# Editing an antibody interface against a PadR-family regulator

The target is the N-terminal-domain-containing transcription regulator PadR, a bacterial protein: MASPDALRGHVDAMLLSVLADGPVHGYGAIERIRERSDGALDFPSGTVYPALKRLEGRGLIEGEWASSGRSKRVYRLTPAGTRALADERSDWAATSTVISRVLGAARA

The starting binder is an antibody Fv, with each chain numbered sequentially: VH: EVQLQQSGAELARPGASVKLSCKASGYISTYYIMQWVKQRPGQGLEWIGAIGMRNGNTRYIQNFKGKATLTADKSSSTAYMQLSSLASEDSAVYYCARRNYISPGIGLDYWGQGTSVTVSS VL: DIVMTQSPASLSMAIGEKVTIRCITSTDLRFVLNWYQQKPGEPPKLLISETDDLEPGVPSRFSSSGYGTDFVFTIENMLSEDVADYYCLQGIGGIYTFGGGTKLEIK

In silico complex, binder last:
Amino acid sequence: MASPDALRGHVDAMLLSVLADGPVHGYGAIERIRERSDGALDFPSGTVYPALKRLEGRGLIEGEWASSGRSKRVYRLTPAGTRALADERSDWAATSTVISRVLGAARA
Amino acid sequence: EVQLQQSGAELARPGASVKLSCKASGYISTYYIMQWVKQRPGQGLEWIGAIGMRNGNTRYIQNFKGKATLTADKSSSTAYMQLSSLASEDSAVYYCARRNYISPGIGLDYWGQGTSVTVSS
Amino acid sequence: DIVMTQSPASLSMAIGEKVTIRCITSTDLRFVLNWYQQKPGEPPKLLISETDDLEPGVPSRFSSSGYGTDFVFTIENMLSEDVADYYCLQGIGGIYTFGGGTKLEIK
């Protein structure tokens, strides 16, 4: 069982990952994360929007206001964001292997 | 095109249980959550709950806890809803629905045709 | 728990008239509210997403506006084919809530 608190430090990478599936606004990104996690991760907008601002400030994503509504900001990955996502995936693979060994989950 | 095919109508006695199915085909993404909705004759739509198709995680609105049990078989892309301790108020059409993953927002884009459940003595 | 108050519950309109349906919510939804149409014997059909985005194939006489807790759905120039039940829907937090519905009939 994955808790949002336990995974809060990884929200930036999750946002990059769901944006790789195409442009979307912040609530759509929350829903993509919920669906990718089979309902386990319900990040609040108060967590997601600051992360989107942070990623945009780093040039990893770019936002554009949709002409309809004028309250909707649609985000997409930049080339730098695509590279950052690849690095995050590699880092997670290494980290999760190490943590699993330390936890000793295979012991009967 | 995504399609949701639901099982056929059910006729049941009070106190019995029925198990409804919803089979999905034509998906763009394997990551989805199936929603279940109730509609009594001449009445509005009422959300029952949802199930994550890969891990079986469920959510229910309070009124349906103990009444509905959601399960899933990811190998056949089929979601199930069991209704227990049937009573006349459970006579309704039951829908399965889900969103299109790439659409923005929370809209339920795909709906099954509905399964009618009739509870009579 | 989010409360969705939809009004009116029923409405009789003549062809060519303007239809107005309101949805008031207990929680700030910003722009995240959807509208559905349901004709007899059919499943609901998504008409408008994200407050004001018409779904493909939906005629331009349908529109909606609002932000936060007060949303309005409009049909300009009602046609006989618009006879249906209409619902607002929210699902923030992965728990969906429908409004009570509006039965639209021809006068």

The heavy chain meets a helical face of the target bearing Asp21, Glu31, Arg32, Arg34, Glu35 and Arg36, and the adjoining loop with Asp38 and Asp42. The light chain covers target Tyr27 and loop residues His25, Ser71 and Lys72. Binder residues below carry a chain label or belong to a labelled edit, and the residues they contact are the target's.

All structures are computed, and each outcome comes from a model's score for the interface, with nothing measured. Each step is compared with the reference, the best design so far, and its edits carry forward only if it becomes the new reference.

## The central helix and the His25 loop

Step 1 combines heavy-chain Ile33Val with light-chain Glu50Leu. Ile33 packs against Arg34 and Glu35, while Glu50 hydrogen-bonds to His25 and, through its backbone, to Lys72. The pair is predicted to diminish binding sharply. The model cannot place the variant reliably, so the cause is unresolved.

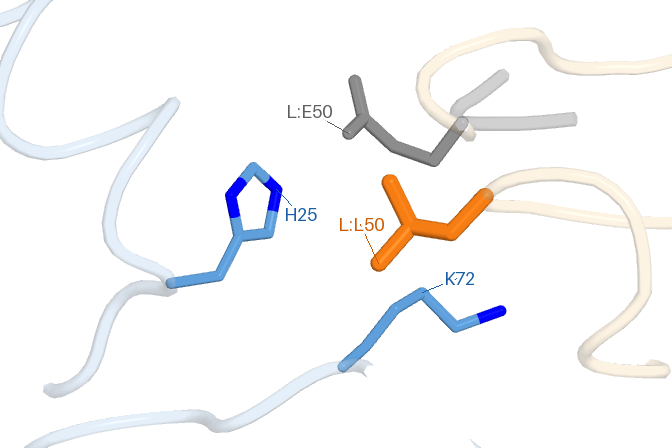
Light-chain Glu50Leu beside target His25 and Lys72, with the old side chain gray, the new one orange and target residues blue. Only one of the repeated predictions is pictured each time, with dashes for its possible hydrogen bonds; the discussion ignores those that don't recur across predictions.

Step 2 makes heavy-chain Arg99Tyr and Tyr101Glu. Arg99 forms a salt bridge with Glu35; Tyr101 hydrogen-bonds to Asp21 and Arg36 and lies against Arg32 and Glu35. This variant is far inferior by the score. Its pose is uncertain, but losing a positive charge and adding a negative one plausibly suits these carboxylates poorly.

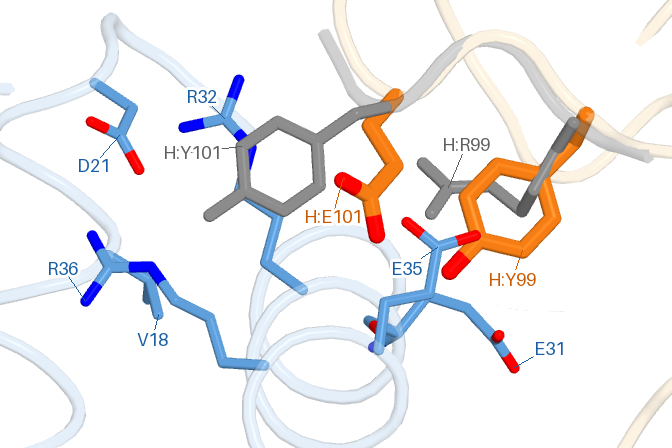
Heavy-chain Arg99Tyr and Tyr101Glu, overlaid on the earlier pose, near target Asp21, Glu31, Arg32, Glu35 and Arg36.

Step 3 pairs heavy-chain Pro104Gln with light-chain Tyr96Arg. Pro104 rests on His25, and Tyr96 has no consistent contact. The edits are predicted to boost binding, and this design becomes the reference. Gln104 hydrogen-bonds to the backbone of Pro23 and His25, and Arg96 forms a salt bridge with Glu31. Either gain could outweigh the lost bond from heavy-chain Tyr101 to Arg36.

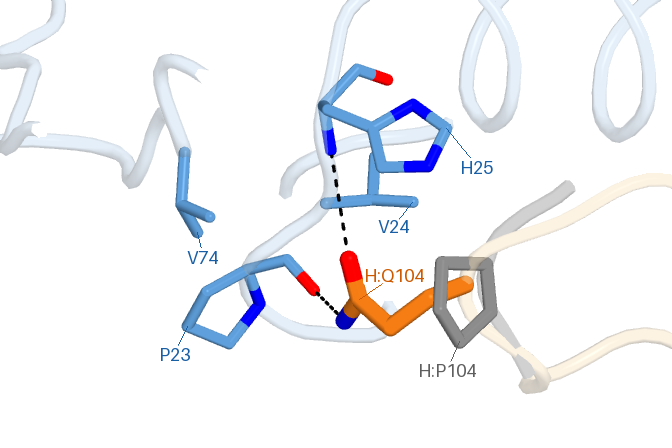
Heavy-chain Pro104Gln near target Pro23, Val24, His25 and Val74.

## The Tyr27 patch and the Asp38 loop

Step 4 introduces light-chain Phe31Trp and Gly94Asn. Phe31 sits against His25, Ser71 and Lys72, while Gly94 grazes Glu31 and Arg34. The variant is much less likely to bind, by the model. No dependable pose emerges, so crowding by the larger side chains is only a possibility.

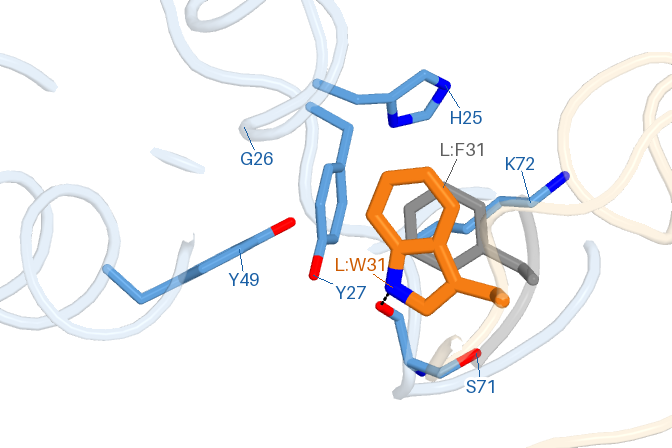
Light-chain Phe31Trp near target His25, Tyr27, Ser71 and Lys72.

In step 5, light-chain Arg30Thr and Phe31Gln replace the residue lying on Tyr27 and the ring against His25, Ser71 and Lys72. The result is inferior by the score. Both new side chains only brush the target, suggesting lost packing that small gains elsewhere do not repay.

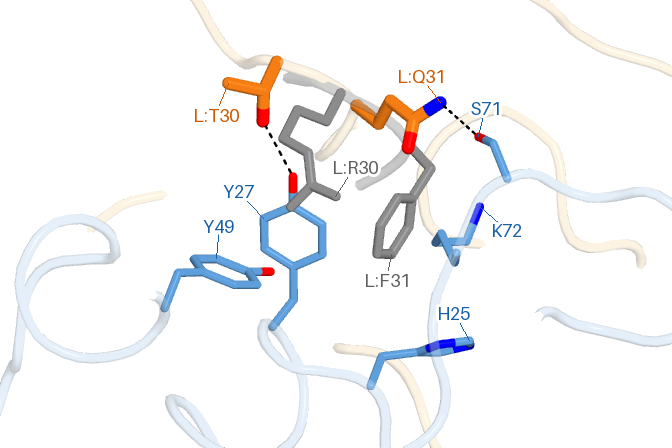
Light-chain Arg30Thr and Phe31Gln near target His25, Tyr27, Ser71 and Lys72.

Step 6 makes heavy-chain Tyr32Phe and Asn55Gly. Tyr32 contacts Glu35 and Arg36, and Asn55 hydrogen-bonds to the backbone of Ser37 and Asp38. By the model, this design is more likely to bind, and it becomes the reference. Phe32 has little contact, but the Gly55 backbone and heavy-chain Asn57 now both bond to Asp38. The binder's loop may settle better around that residue, though neither edit is tested alone.

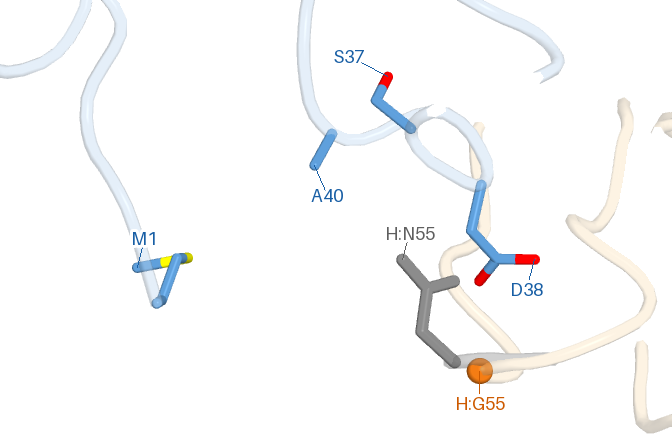
Heavy-chain Asn55Gly near target Ser37, Asp38 and Ala40.

## Heavy-chain CDR3 and its neighbours on the helix

Step 7 combines heavy-chain Tyr101Leu with light-chain Ile92Val. Tyr101 bonds to Asp21 and spans Arg32, Glu35 and Arg36, while Ile92 touches Tyr27. The edits are predicted to diminish binding. Leu101 skims the helix and has no hydroxyl for Asp21, and Val92 loses steady contact, so either may contribute.

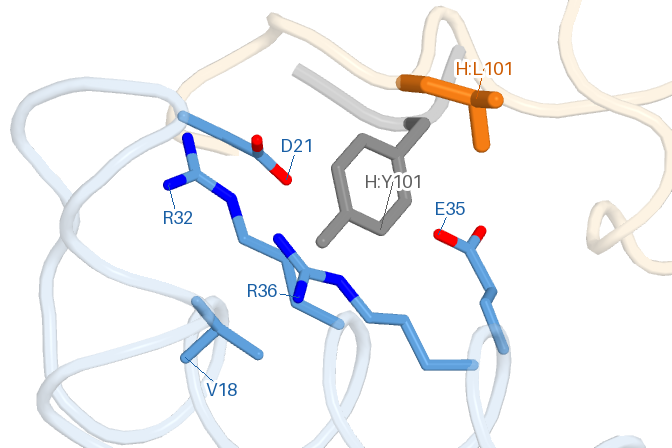
Heavy-chain Tyr101Leu near target Asp21, Arg32, Glu35 and Arg36.

Step 8 tries heavy-chain Ile106Val, at a contact with Glu31, and light-chain Gly93Tyr, at the fringe of Arg34 and Asp42. The score is about level. Val106 still reaches Glu31 and Tyr93 remains peripheral, consistent with little change at the interface.

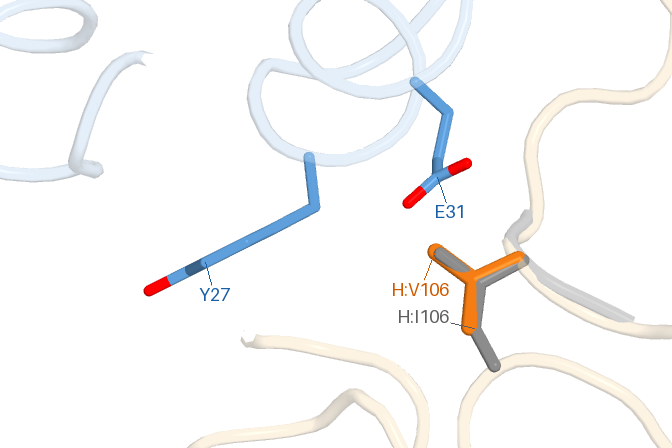
Heavy-chain Ile106Val near target Tyr27 and Glu31.

Step 9 makes heavy-chain Arg99Asn and Ser103Thr. Arg99 packs on Glu31 and pairs with Glu35, whereas Ser103 only grazes Val24 and Arg32. This design is far less likely to bind, by the model. Asn99 hydrogen-bonds to Glu35 but leaves Glu31, and Thr103 makes no stable contact. Heavy-chain Gln104 and Ile106 also lose contacts, which suggests that the whole loop is disturbed.

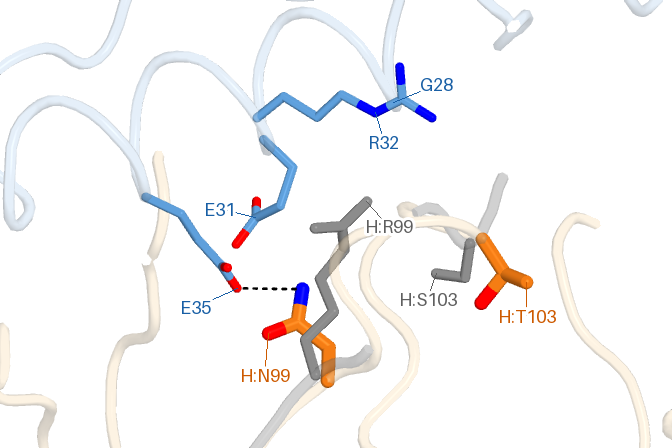
Heavy-chain Arg99Asn and Ser103Thr near target Glu31, Arg32 and Glu35.

Step 10 brings heavy-chain Ile33Trp, against Arg34 and Glu35, and Ile106Trp, against Glu31. A large loss of binding is predicted. Trp106 keeps its contact and Trp33 extends to Asp38 and Gly39, but heavy-chain Met53, Arg54 and Gly56 lose their backbone bonds to Asp38. The added bulk probably pushes that loop away.

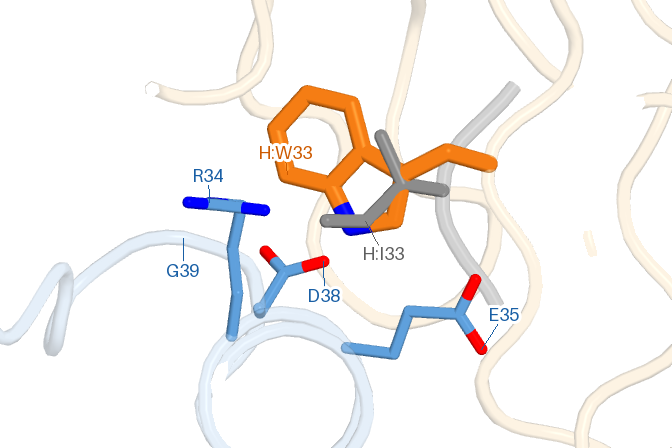
Heavy-chain Ile33Trp near target Arg34, Glu35, Asp38 and Gly39.

Step 11 pairs heavy-chain Arg99Lys, at Glu31 and Glu35, with light-chain Val32Thr, at Tyr27. Predicted binding is essentially unchanged. Thr32 stays on Tyr27, and Lys99 packs on Glu31 without the Glu35 salt bridge. Given the tyrosine and asparagine variants, a long, positive side chain may matter more than that particular bridge.

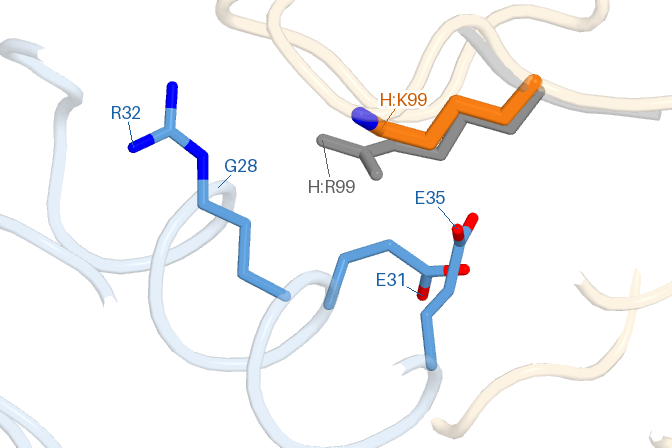
Heavy-chain Arg99Lys near target Glu31, Arg32 and Glu35.

## The Lys72 edge and the flanks of the helix

Step 12 makes light-chain Phe31Glu and Glu50Tyr. Phe31 covers His25, Tyr27, Ser71 and Lys72; Glu50 contacts His25 and Lys72. The variant is about as likely to bind as the reference, by the model. Glu31 of the light chain touches only Lys72, but Tyr50 packs on His25, Tyr27 and Lys72 and hydrogen-bonds to Tyr49. One ring appears to substitute for the other.

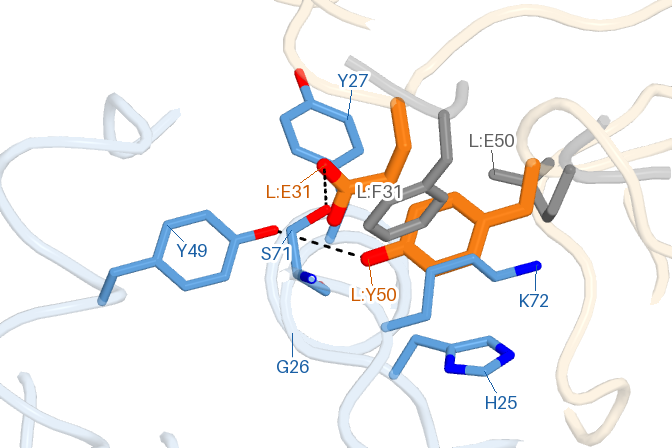
Light-chain Phe31Glu and Glu50Tyr near target His25, Tyr27, Tyr49 and Lys72.

Step 13 combines heavy-chain Gly55Gln and light-chain Arg96Lys. Gly55 bonds to Asp38 through its backbone, and Arg96 pairs with Glu31. The score shows no clear difference. Gln55 keeps the backbone bond, while Lys96 loses the salt bridge and heavy-chain Asn57 releases Asp38. Neither the glycine nor those lost contacts seem essential.

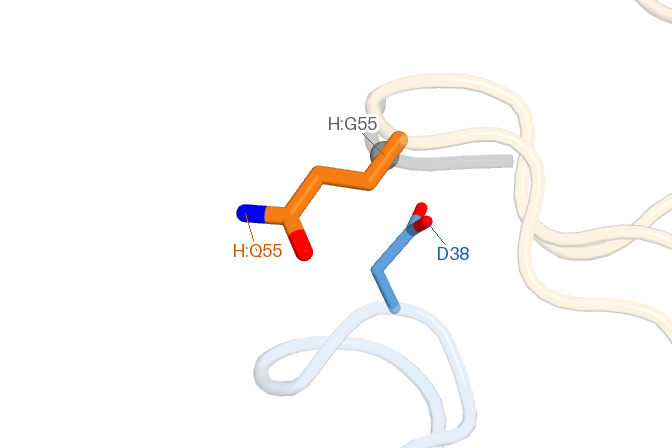
Heavy-chain Gly55Gln beside target Asp38.

Step 14 makes heavy-chain Tyr101Phe, removing the hydroxyl that bonds to Asp21, and light-chain Gly94Ala, at the margin of Glu31 and Arg34. The design is inferior by the score. Ala94 packs on Arg34, but Phe101 has no persistent contact. The hydroxyl may hold the ring in place, although a cost from the alanine cannot be excluded.

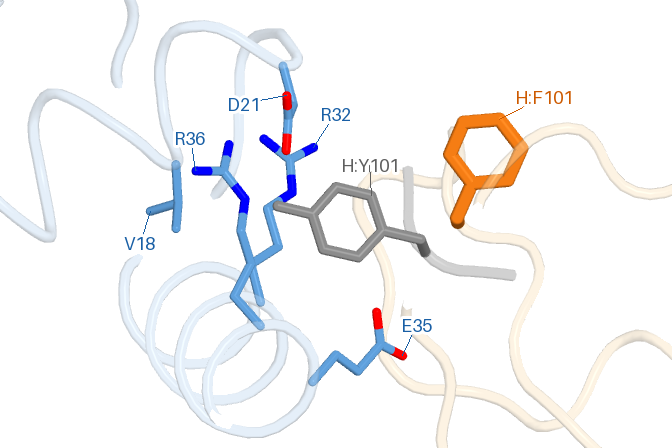
Heavy-chain Tyr101Phe near target Asp21, Arg32, Glu35 and Arg36.

Step 15 introduces heavy-chain Gln104Arg and light-chain Val32Pro. Gln104 bonds to the Pro23 and His25 backbone, and Val32 lies on Tyr27. These edits are predicted to diminish binding. Arg104 keeps a backbone bond to His25 but brings its charge near Arg76. Pro32 stays on Tyr27 while light-chain Arg30 and Phe31 lose contacts. Repulsion and a distorted loop are both plausible.

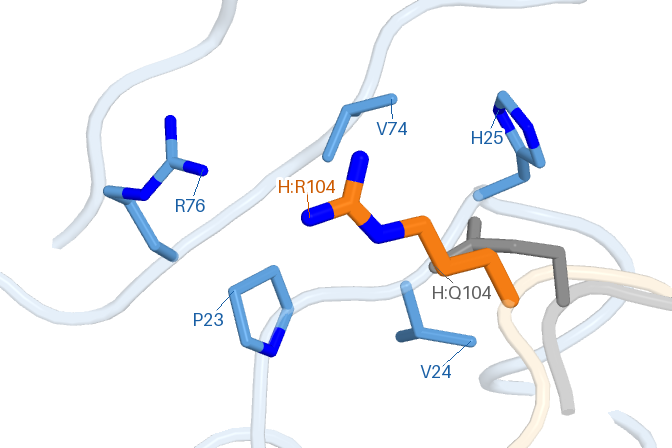
Heavy-chain Gln104Arg near target Pro23, Val24, His25 and Arg76.

Step 16 makes heavy-chain Tyr31Leu and Tyr101Ile. Both tyrosines pack on Arg36, and Tyr101 also engages Asp21, Arg32 and Glu35. By the model, the variant is less likely to bind. Both replacements make only glancing contact, suggesting that branched aliphatic side chains cover this charged face poorly.

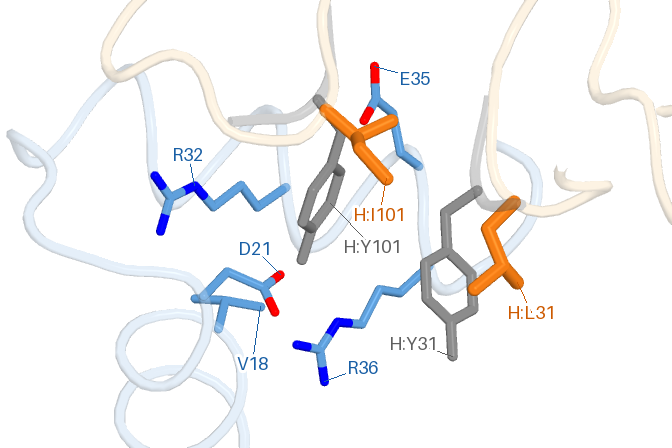
Heavy-chain Tyr31Leu and Tyr101Ile near target Asp21, Arg32, Glu35 and Arg36.

Step 17 combines heavy-chain Ile33Leu and Ile102Val. Ile33 contacts Arg34 and Glu35, and the Ile102 backbone bonds to Arg32. This design is superior by the score and becomes the reference. Val102 keeps its bond, while Leu33 packs on Arg34, Asp38 and Gly39. Heavy-chain Arg54 gains packing on Asp38, and Tyr101 regains its bond to Arg36. Leucine may reach the loop without tryptophan's crowding, though the edits are not separated.

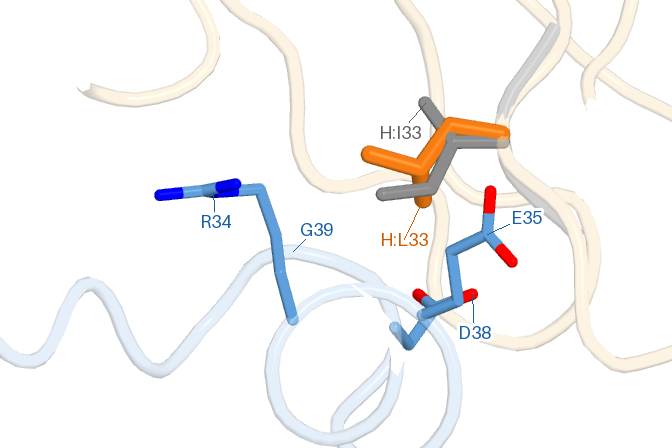
Heavy-chain Ile33Leu near target Arg34, Glu35, Asp38 and Gly39.

## What the predictions favor

The best design is that of step 17: VH: EVQLQQSGAELARPGASVKLSCKASGYISTYFLMQWVKQRPGQGLEWIGAIGMRGGNTRYIQNFKGKATLTADKSSSTAYMQLSSLASEDSAVYYCARRNYVSQGIGLDYWGQGTSVTVSS VL: DIVMTQSPASLSMAIGEKVTIRCITSTDLRFVLNWYQQKPGEPPKLLISETDDLEPGVPSRFSSSGYGTDFVFTIENMLSEDVADYYCLQGIGGIRTFGGGTKLEIK

It carries heavy-chain Tyr32Phe, Ile33Leu, Asn55Gly, Ile102Val and Pro104Gln, with light-chain Tyr96Arg. It is far superior to the start by the score, and its interface is modelled with confidence.

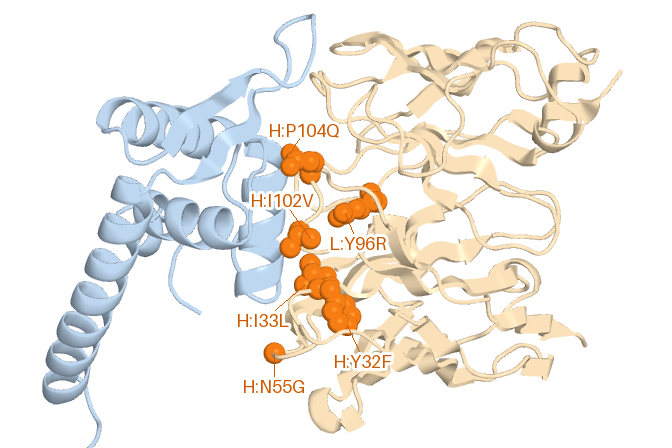
The final complex, with the target pale blue, the binder pale orange and side chains that differ from the start as orange spheres.

On the target helix, the predictions favor tyrosine at heavy-chain 101, bonding to Asp21 and Arg36, and a long, positive side chain at heavy-chain 99, facing Glu31 and Glu35. At Asp38, they favor close backbone contact from heavy-chain 53 to 56, with leucine at 33 alongside. The backbone of the His25 loop suits a neutral hydrogen-bond donor such as glutamine at heavy-chain 104. The patch around His25, Tyr27 and Lys72 appears to want an aromatic ring, either light-chain Phe31 or Tyr50, and light-chain Asp52 and Asp53 complement the charge of Lys72.

Because every edit is tested with a partner, the cautions are inferences. The predictions argue against replacing heavy-chain Tyr101, removing the charge at heavy-chain 99, or placing a positive charge near target Arg76. They also disfavor adding bulk, particularly tryptophan, at heavy-chain 33 and 106 or light-chain 31, and enlarging light-chain Gly94.